# Fitting a helical minibinder to an N-acetyltransferase

This site on an N-acetyltransferase poses a mixed chemical problem. Phenylalanines and leucines form a greasy patch, while aspartates, glutamates, a lysine and an arginine lie around it. A binder has to sit across both kinds of surface, although one prefers to shed water and the other to keep it.

The binder here is a helical protein of 69 residues. Nothing has been measured in a lab: all structures and effects on binding are computed predictions.

Target sequence: MNQMVNPYDALVSYQQALNDKLINPDVCKLHTDLTVLFEDFGEEFRFTYALTEDGIVKGIVLFVRADPINGINCFSIGYAVTEAFQNQGIAKEIIEKSIDELRNGFKDLLPQFYVEAIISINNEASKKIALKIISDSPKETIDEYSGSPAYQFVRLIN

Starting binder: MLKETYLETKAKLEELLEEKNPRKRFAQAVSAMPKFFKAYDNDPDADEEEYEEWKAELIALFDEVFTLN

The predicted pose of the binder on its target:
Amino acid sequence: MNQMVNPYDALVSYQQALNDKLINPDVCKLHTDLTVLFEDFGEEFRFTYALTEDGIVKGIVLFVRADPINGINCFSIGYAVTEAFQNQGIAKEIIEKSIDELRNGFKDLLPQFYVEAIISINNEASKKIALKIISDSPKETIDEYSGSPAYQFVRLIN
Amino acid sequence: MLKETYLETKAKLEELLEEKNPRKRFAQAVSAMPKFFKAYDNDPDADEEEYEEWKAELIALFDEVFTLN
């Protein structure tokens, strides 16, 4: 079962794996300051985009499969920025660039897809970013994994 | 290398034509295609005409995987 992990925990694990040379992310084709790591779990997958400077991961964006919306394929995203780099526009930068990279990589296979963020009602920082970048019309929902109130932000990418 | 990866990707997509679970079909099809694209990018001796022909075939097969009822 491939579930969206806590993005902060994923950032910490990614930094550790990079330090330990357990992963070898590829430089992205459009935005060469980003790298992408593709992980194949068999019935699930994950794309992890990272912005790294001098060996320090500033932030990541995760893409995993989400249920289709109105018959259109959907990726669920999670994102996190290292505390030292917060409030500097890093989250917006990584999200916009990584969506651009995902669209480019899938242009021949998925001419359109949705991006979905499920964000806890209590996570003000993530909500503000999603309002700007994903959708200004989020929908109230319940996070499937935590059972807690959340907002669903959805954007069509084409 | 490119031909070997093409054959592996083709075999996987053909297997997915028999997969009735749409979540599994999507996830495994998405996982299979990048390997082929990367193999071309990493092979300086790869023939572009062969690549384009194989790519067109794999894209058509990918689309077929998603048109199953």

The binder's helix 2 supplies most of the interface, while helix 3 meets the target loop around Asp108 and Leu109. Each design makes one edit to the reference, meaning the best binder so far, and is compared with it.

## 1. Leu7 to Glu

Binder Leu7 sits in helix 1 and has no lasting contact with the target. The predicted effect of Leu7 to Glu on binding is null. The glutamate makes no contact either, which probably explains why the new charge goes unnoticed. The starting binder remains the reference.

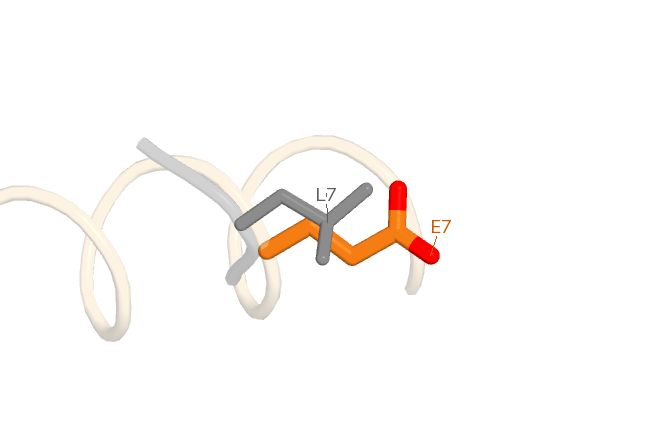
Binder Leu7 to Glu, with the old side chain in gray and the new one in orange; target residues, blue in the close-ups, are too distant to appear here. Throughout, dashed lines are the polar contacts of just the one model drawn; some don't hold up in repeat predictions, and the text doesn't count them.

## 2. Ser31 to Ala

In helix 2, binder Ser31 only grazes target Phe38, Asp40, Glu44 and Phe45. For the Ala variant, predicted binding persists unchanged. Ala31 rests against target Phe38 and Asp40, but binder Lys24 loses its salt bridge to target Glu43, and binder Phe26 leaves target Leu110. Small gains and losses may cancel, and Ser31 stays.

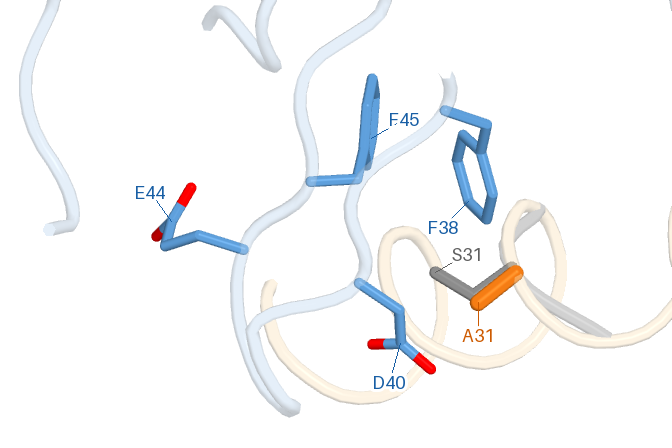
Binder Ser31 to Ala beside target Phe38, Asp40, Glu44 and Phe45.

## 3. Thr9 to Val

Binder Thr9, in helix 1, has no regular partner on the target. No effect on affinity is expected from changing it to Val. Swapping a hydroxyl for a methyl creates no contact, so the position seems to lie outside the interface. The edit is not kept.

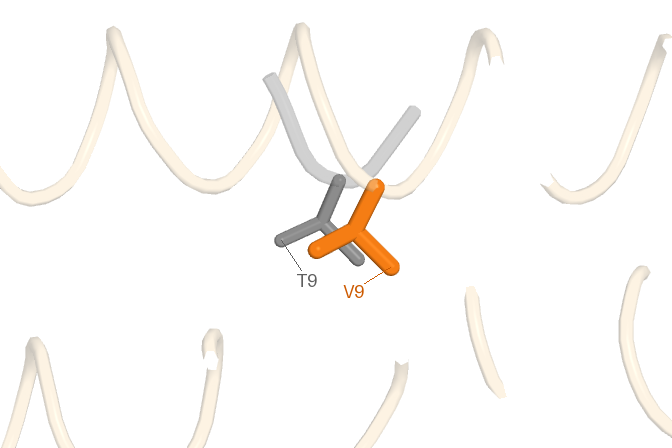
Binder Thr9 to Val, with no target residue near enough to show.

## 4. Lys38 to Arg

Binder Lys38, in helix 2, forms a salt bridge with Asp26 in a target loop. The prediction for Lys38 to Arg puts its effect on binding at about nil. Arginine makes the same bridge, so the target probably sees little difference, despite a new hydrogen bond from binder Ser31 to target Asp40. Lys38 stays.

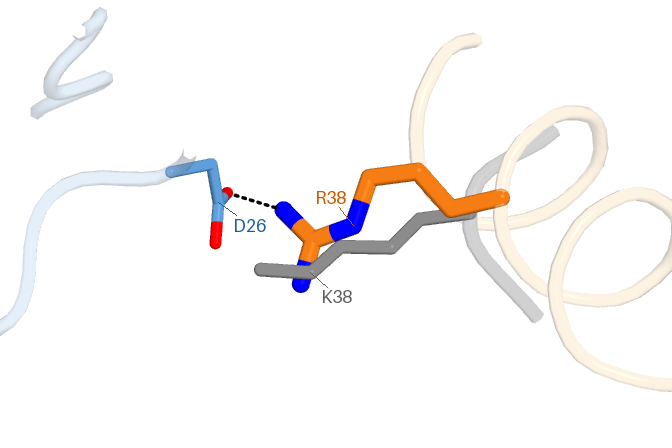
Binder Lys38 to Arg next to target Asp26.

## 5. Pro34 to Tyr

Binder Pro34 lies within helix 2 and holds no steady contact with the target. For the Tyr variant, predicted binding improves greatly. Tyr34 packs against target Phe38 and Phe47 on the strands and Phe106 on a helix.

The likely reason is that a large ring reaches aromatic surface that proline leaves uncovered. Removing a proline may also regularize the helix, and this edit cannot separate the two effects. The Tyr34 design becomes the reference.

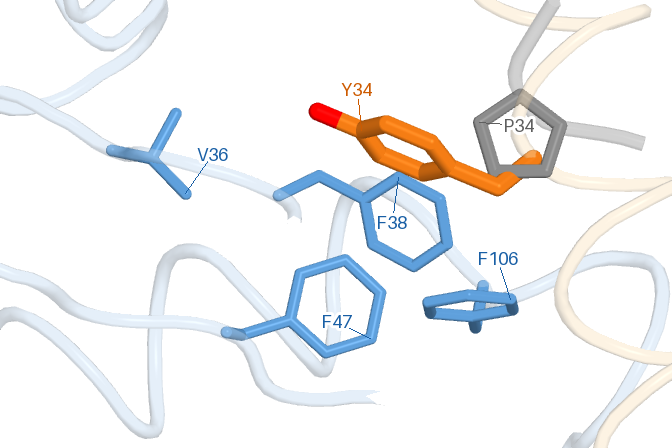
Binder Pro34 to Tyr with target Val36, Phe38, Phe47 and Phe106.

## 6. Ala27 to Tyr

Binder Ala27, in helix 2, lies against target Glu44 and Phe45. The expected effect of Tyr on affinity is detrimental. The tyrosine touches target Glu43, Glu44, Phe45 and Arg65 and hydrogen bonds to Glu44. However, binder Lys24 stops packing against target Glu43, and binder Gln28 loses its hold on target Gly42, including a hydrogen bond to the backbone.

The bulky ring probably pushes this target loop away from its other partners. Ala27 stays.

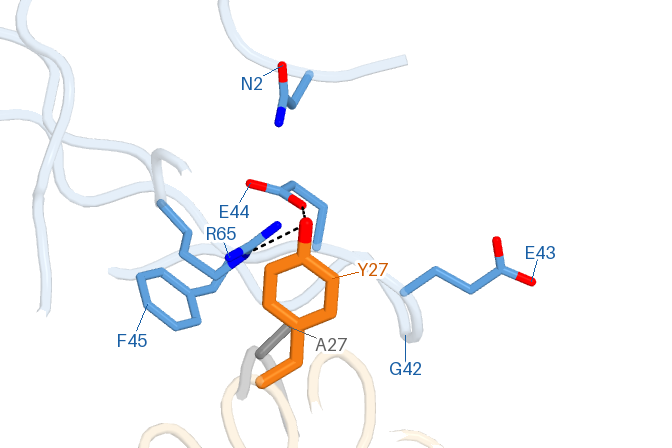
Binder Ala27 to Tyr among target Gly42, Glu43, Glu44, Phe45 and Arg65.

## 7. Val30 to Arg

Binder Val30, in helix 2, nestles against target Phe45 and Phe106. The prediction for Val30 to Arg rates its effect on binding as strongly unfavorable. No reliable bound arrangement emerges, so the arginine's contacts cannot be described. A reasonable inference is that a long, charged side chain neither fits among the phenylalanines nor finds compensation there for the water it gives up. Val30 stays.

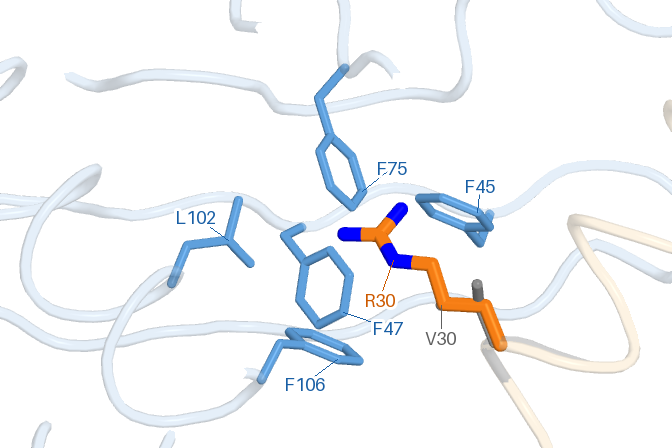
Binder Val30 to Arg, overlaid on the reference's pose, with target Phe45, Phe47, Phe75, Leu102 and Phe106.

## 8. Phe37 to Trp

Binder Phe37, in helix 2, contacts target Phe106 and Leu109. With Trp here, modelled binding is about the same. The larger ring keeps target Leu109 and trades Phe106 for Gly105, while other contacts shift in both directions. Either aromatic seems to cover this edge of the patch adequately, and the reference keeps Phe37.

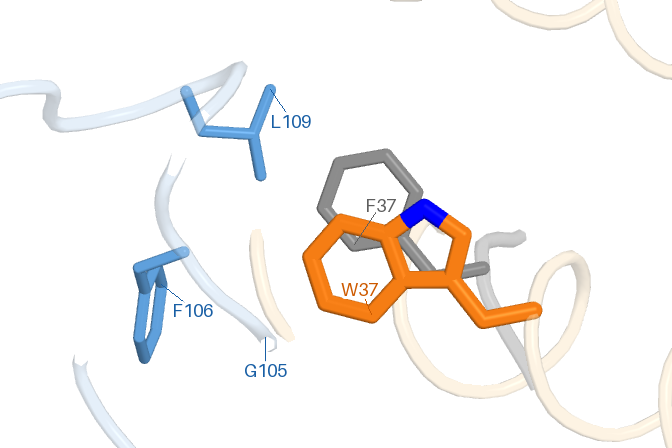
Binder Phe37 to Trp near target Gly105, Phe106 and Leu109.

## 9. Asp41 to Gln

Binder Asp41, late in helix 2, makes a salt bridge with target Lys29. No change in affinity is expected from Gln. The neutral amide only brushes that lysine, suggesting that the bridge contributes little, as is common for ion pairs exposed to water. Asp41 stays.

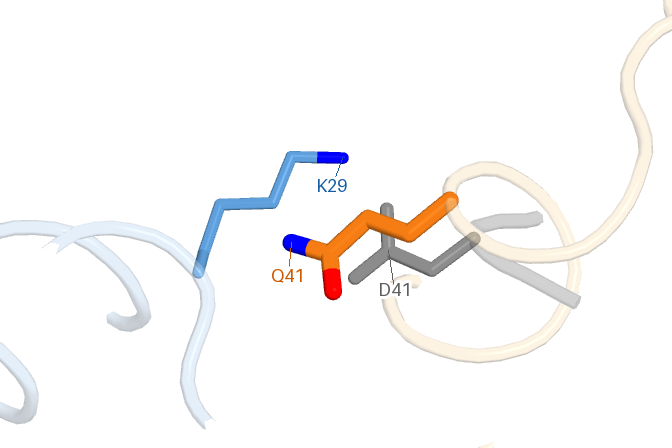
Binder Asp41 to Gln beside target Lys29.

## 10. Lys38 to His

Binder Lys38 still pairs with target Asp26 in the reference. The computed effect of Lys38 to His on binding is null. Histidine leans on the aspartate and hydrogen bonds to it. That contact may substitute for the bridge, or the position may simply matter little. The edit is not carried forward.

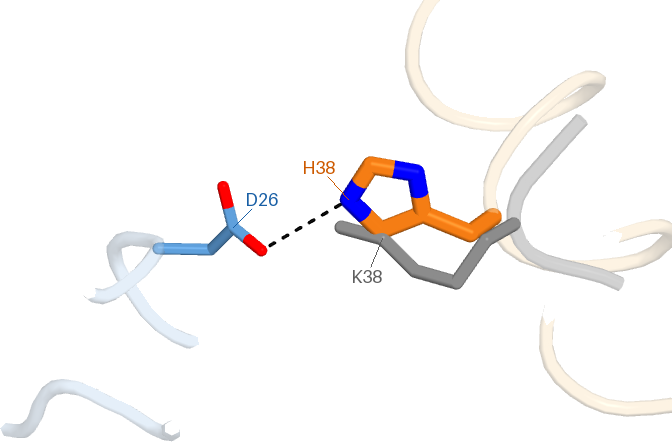
Binder Lys38 to His with target Asp26.

## 11. Lys38 to Ser

This edit replaces the binder lysine that reaches target Asp26 with a short, neutral serine. For this variant, predicted binding holds steady. Ser38 has no lasting target contact, and binder Lys35 also loses its bridge to target Asp40. Taken with Arg and His, this suggests that the link to target Asp26 is dispensable. The reference is unchanged.

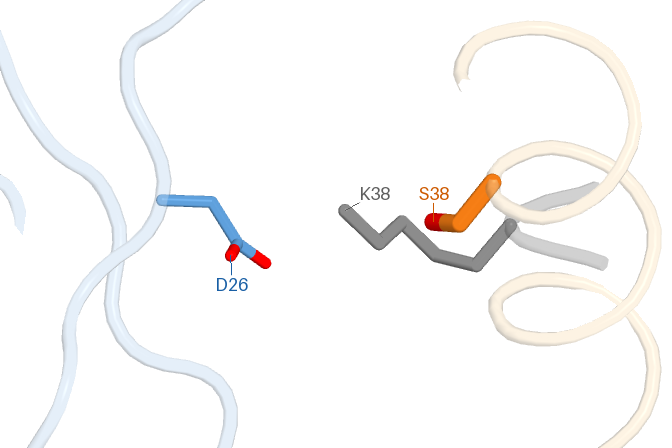
Binder Lys38 to Ser, shown with target Asp26.

## 12. Lys24 to Met

Binder Lys24, early in helix 2, lies along target Glu43. The expected effect of Met on affinity is negligible. Methionine rests on the same glutamate, so a flexible, uncharged chain apparently serves as well as lysine. Lys24 stays.

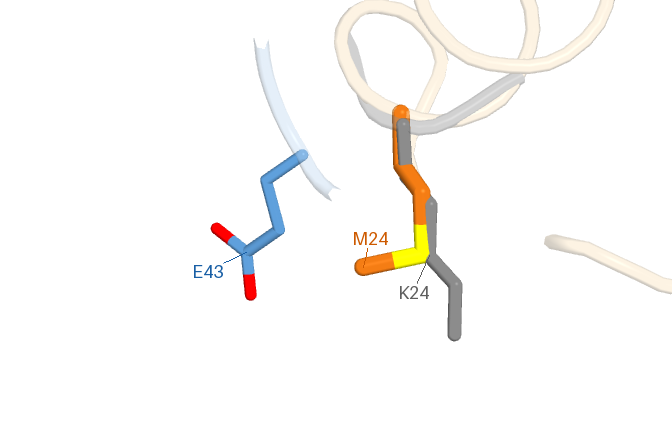
Binder Lys24 to Met next to target Glu43.

## 13. Arg23 to Ala

Binder Arg23, in helix 2, touches target Met1 and Arg65 and forms a salt bridge with target Glu44. Its positive charge sits close to that of Arg65. The prediction for Arg23 to Ala gives its effect on binding as favorable.

Ala23 still touches target Arg65, and relief of charge repulsion plausibly outweighs the lost bridge. Shifts elsewhere may contribute: binder Lys35 now meets target Phe38, although binder Phe26 slips off target Phe45. This design, carrying Ala23 and Tyr34, becomes the reference.

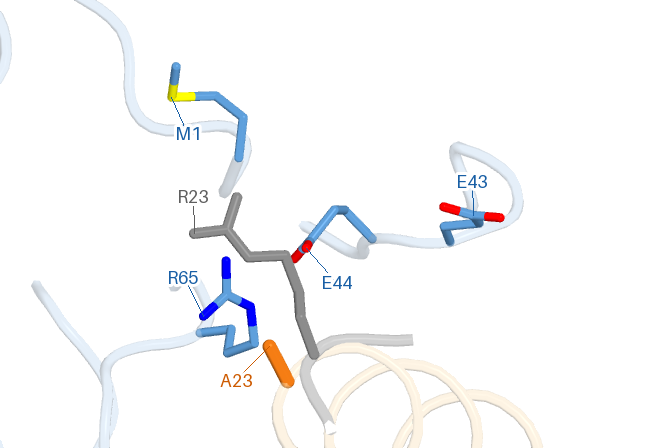
Binder Arg23 to Ala with target Met1, Glu43, Glu44 and Arg65.

## 14. Phe62 to Trp

Binder Phe62, in helix 3, sits against target Leu109 and Leu110. For the Trp variant, binding is predicted to improve. Trp62 keeps both leucine contacts and adds a hydrogen bond to the backbone of Leu109, which a phenyl ring cannot offer.

Packing also spreads, with binder Phe26, Val30 and Phe37 reaching target Leu110, Phe47 and Leu109, respectively. The indole NH probably helps seat the binder on the patch. Trp62 joins the reference.

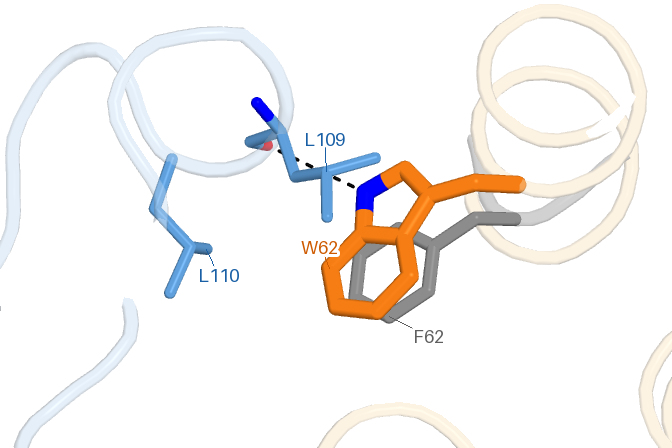
Binder Phe62 to Trp beside target Leu109 and Leu110.

## 15. Lys35 to Phe

Binder Lys35, in helix 2, lies over target Phe38 and Asp40 and forms a salt bridge with the latter. No effect on affinity is expected from Phe. The ring touches both residues without the bridge. Meanwhile, binder Phe26 regains target Phe45 and binder Tyr34 loses target Phe106, so the exchange looks roughly even. Lys35 stays.

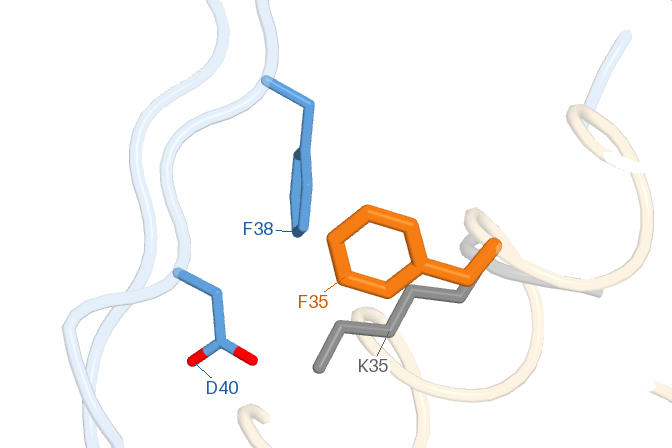
Binder Lys35 to Phe with target Phe38 and Asp40.

## 16. Asn42 to Asp

Binder Asn42, in helix 2, makes only glancing contact with target Asp26. The modelled effect of Asn42 to Asp on binding is null. The edit brings two negative charges together, and binder Asp41 stops packing against target Lys29. Water may screen the repulsion at this rim, though the contacts alone do not explain the tolerance. Asn42 stays.

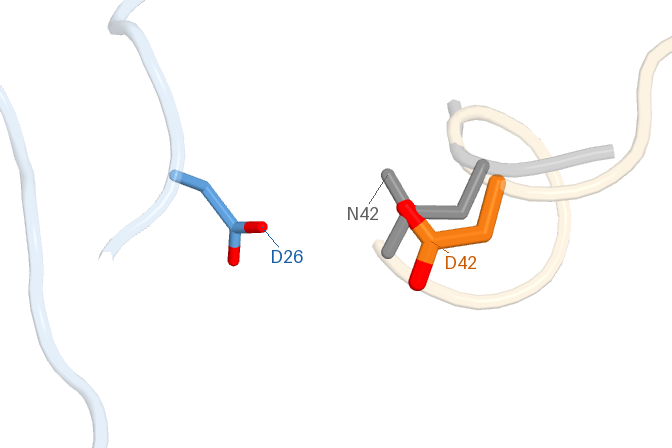
Binder Asn42 to Asp near target Asp26.

## The resulting binder and what the target wants

The best binder overall is design 14, which combines Pro34 to Tyr, Arg23 to Ala and Phe62 to Trp. Its predicted binding is far better than that of the starting binder, and its interface is modelled with confidence.

Final binder: MLKETYLETKAKLEELLEEKNPAKRFAQAVSAMYKFFKAYDNDPDADEEEYEEWKAELIALWDEVFTLN

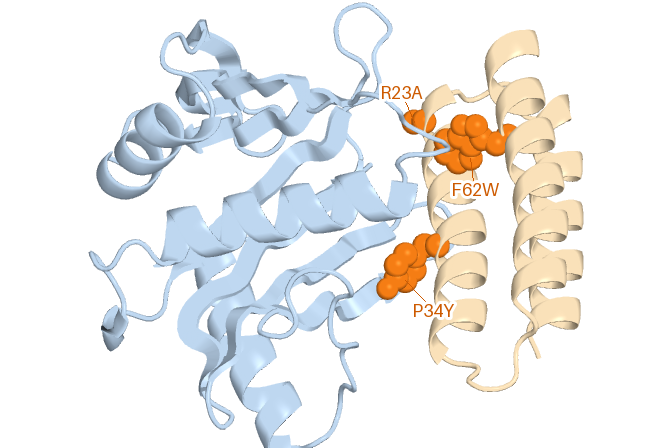
The whole final complex, with the target in pale blue, the binder in pale orange and the side chains that differ from the start as orange spheres.

Above all, the predictions favor hydrophobic cover for target Phe38, Phe45, Phe47 and Phe106. On the binder, that means a compact nonpolar residue such as Val at position 30 and an aromatic such as Tyr at 34. At the target's Leu109 and Leu110 loop, they favor Trp at binder position 62, where it both packs and donates a hydrogen bond. Position 37 accepts Phe or Trp. Binder Phe26 and Met33 also contact this loop, but neither is tested by an edit.

Near target Arg65 and the Gly42 to Glu44 loop, the predictions favor small binder side chains, with Ala preferred to Arg at 23 and to Tyr at 27. They argue against a positive charge beside target Arg65, bulk at binder position 27 and, most strongly, a long charged residue at 30.

Binder positions 24, 31, 35, 38, 41 and 42 tolerate the substitutions tried, as do 7 and 9 away from the interface. Individual salt bridges around the rim appear to count for much less in predicted binding than a good fit to the hydrophobic center.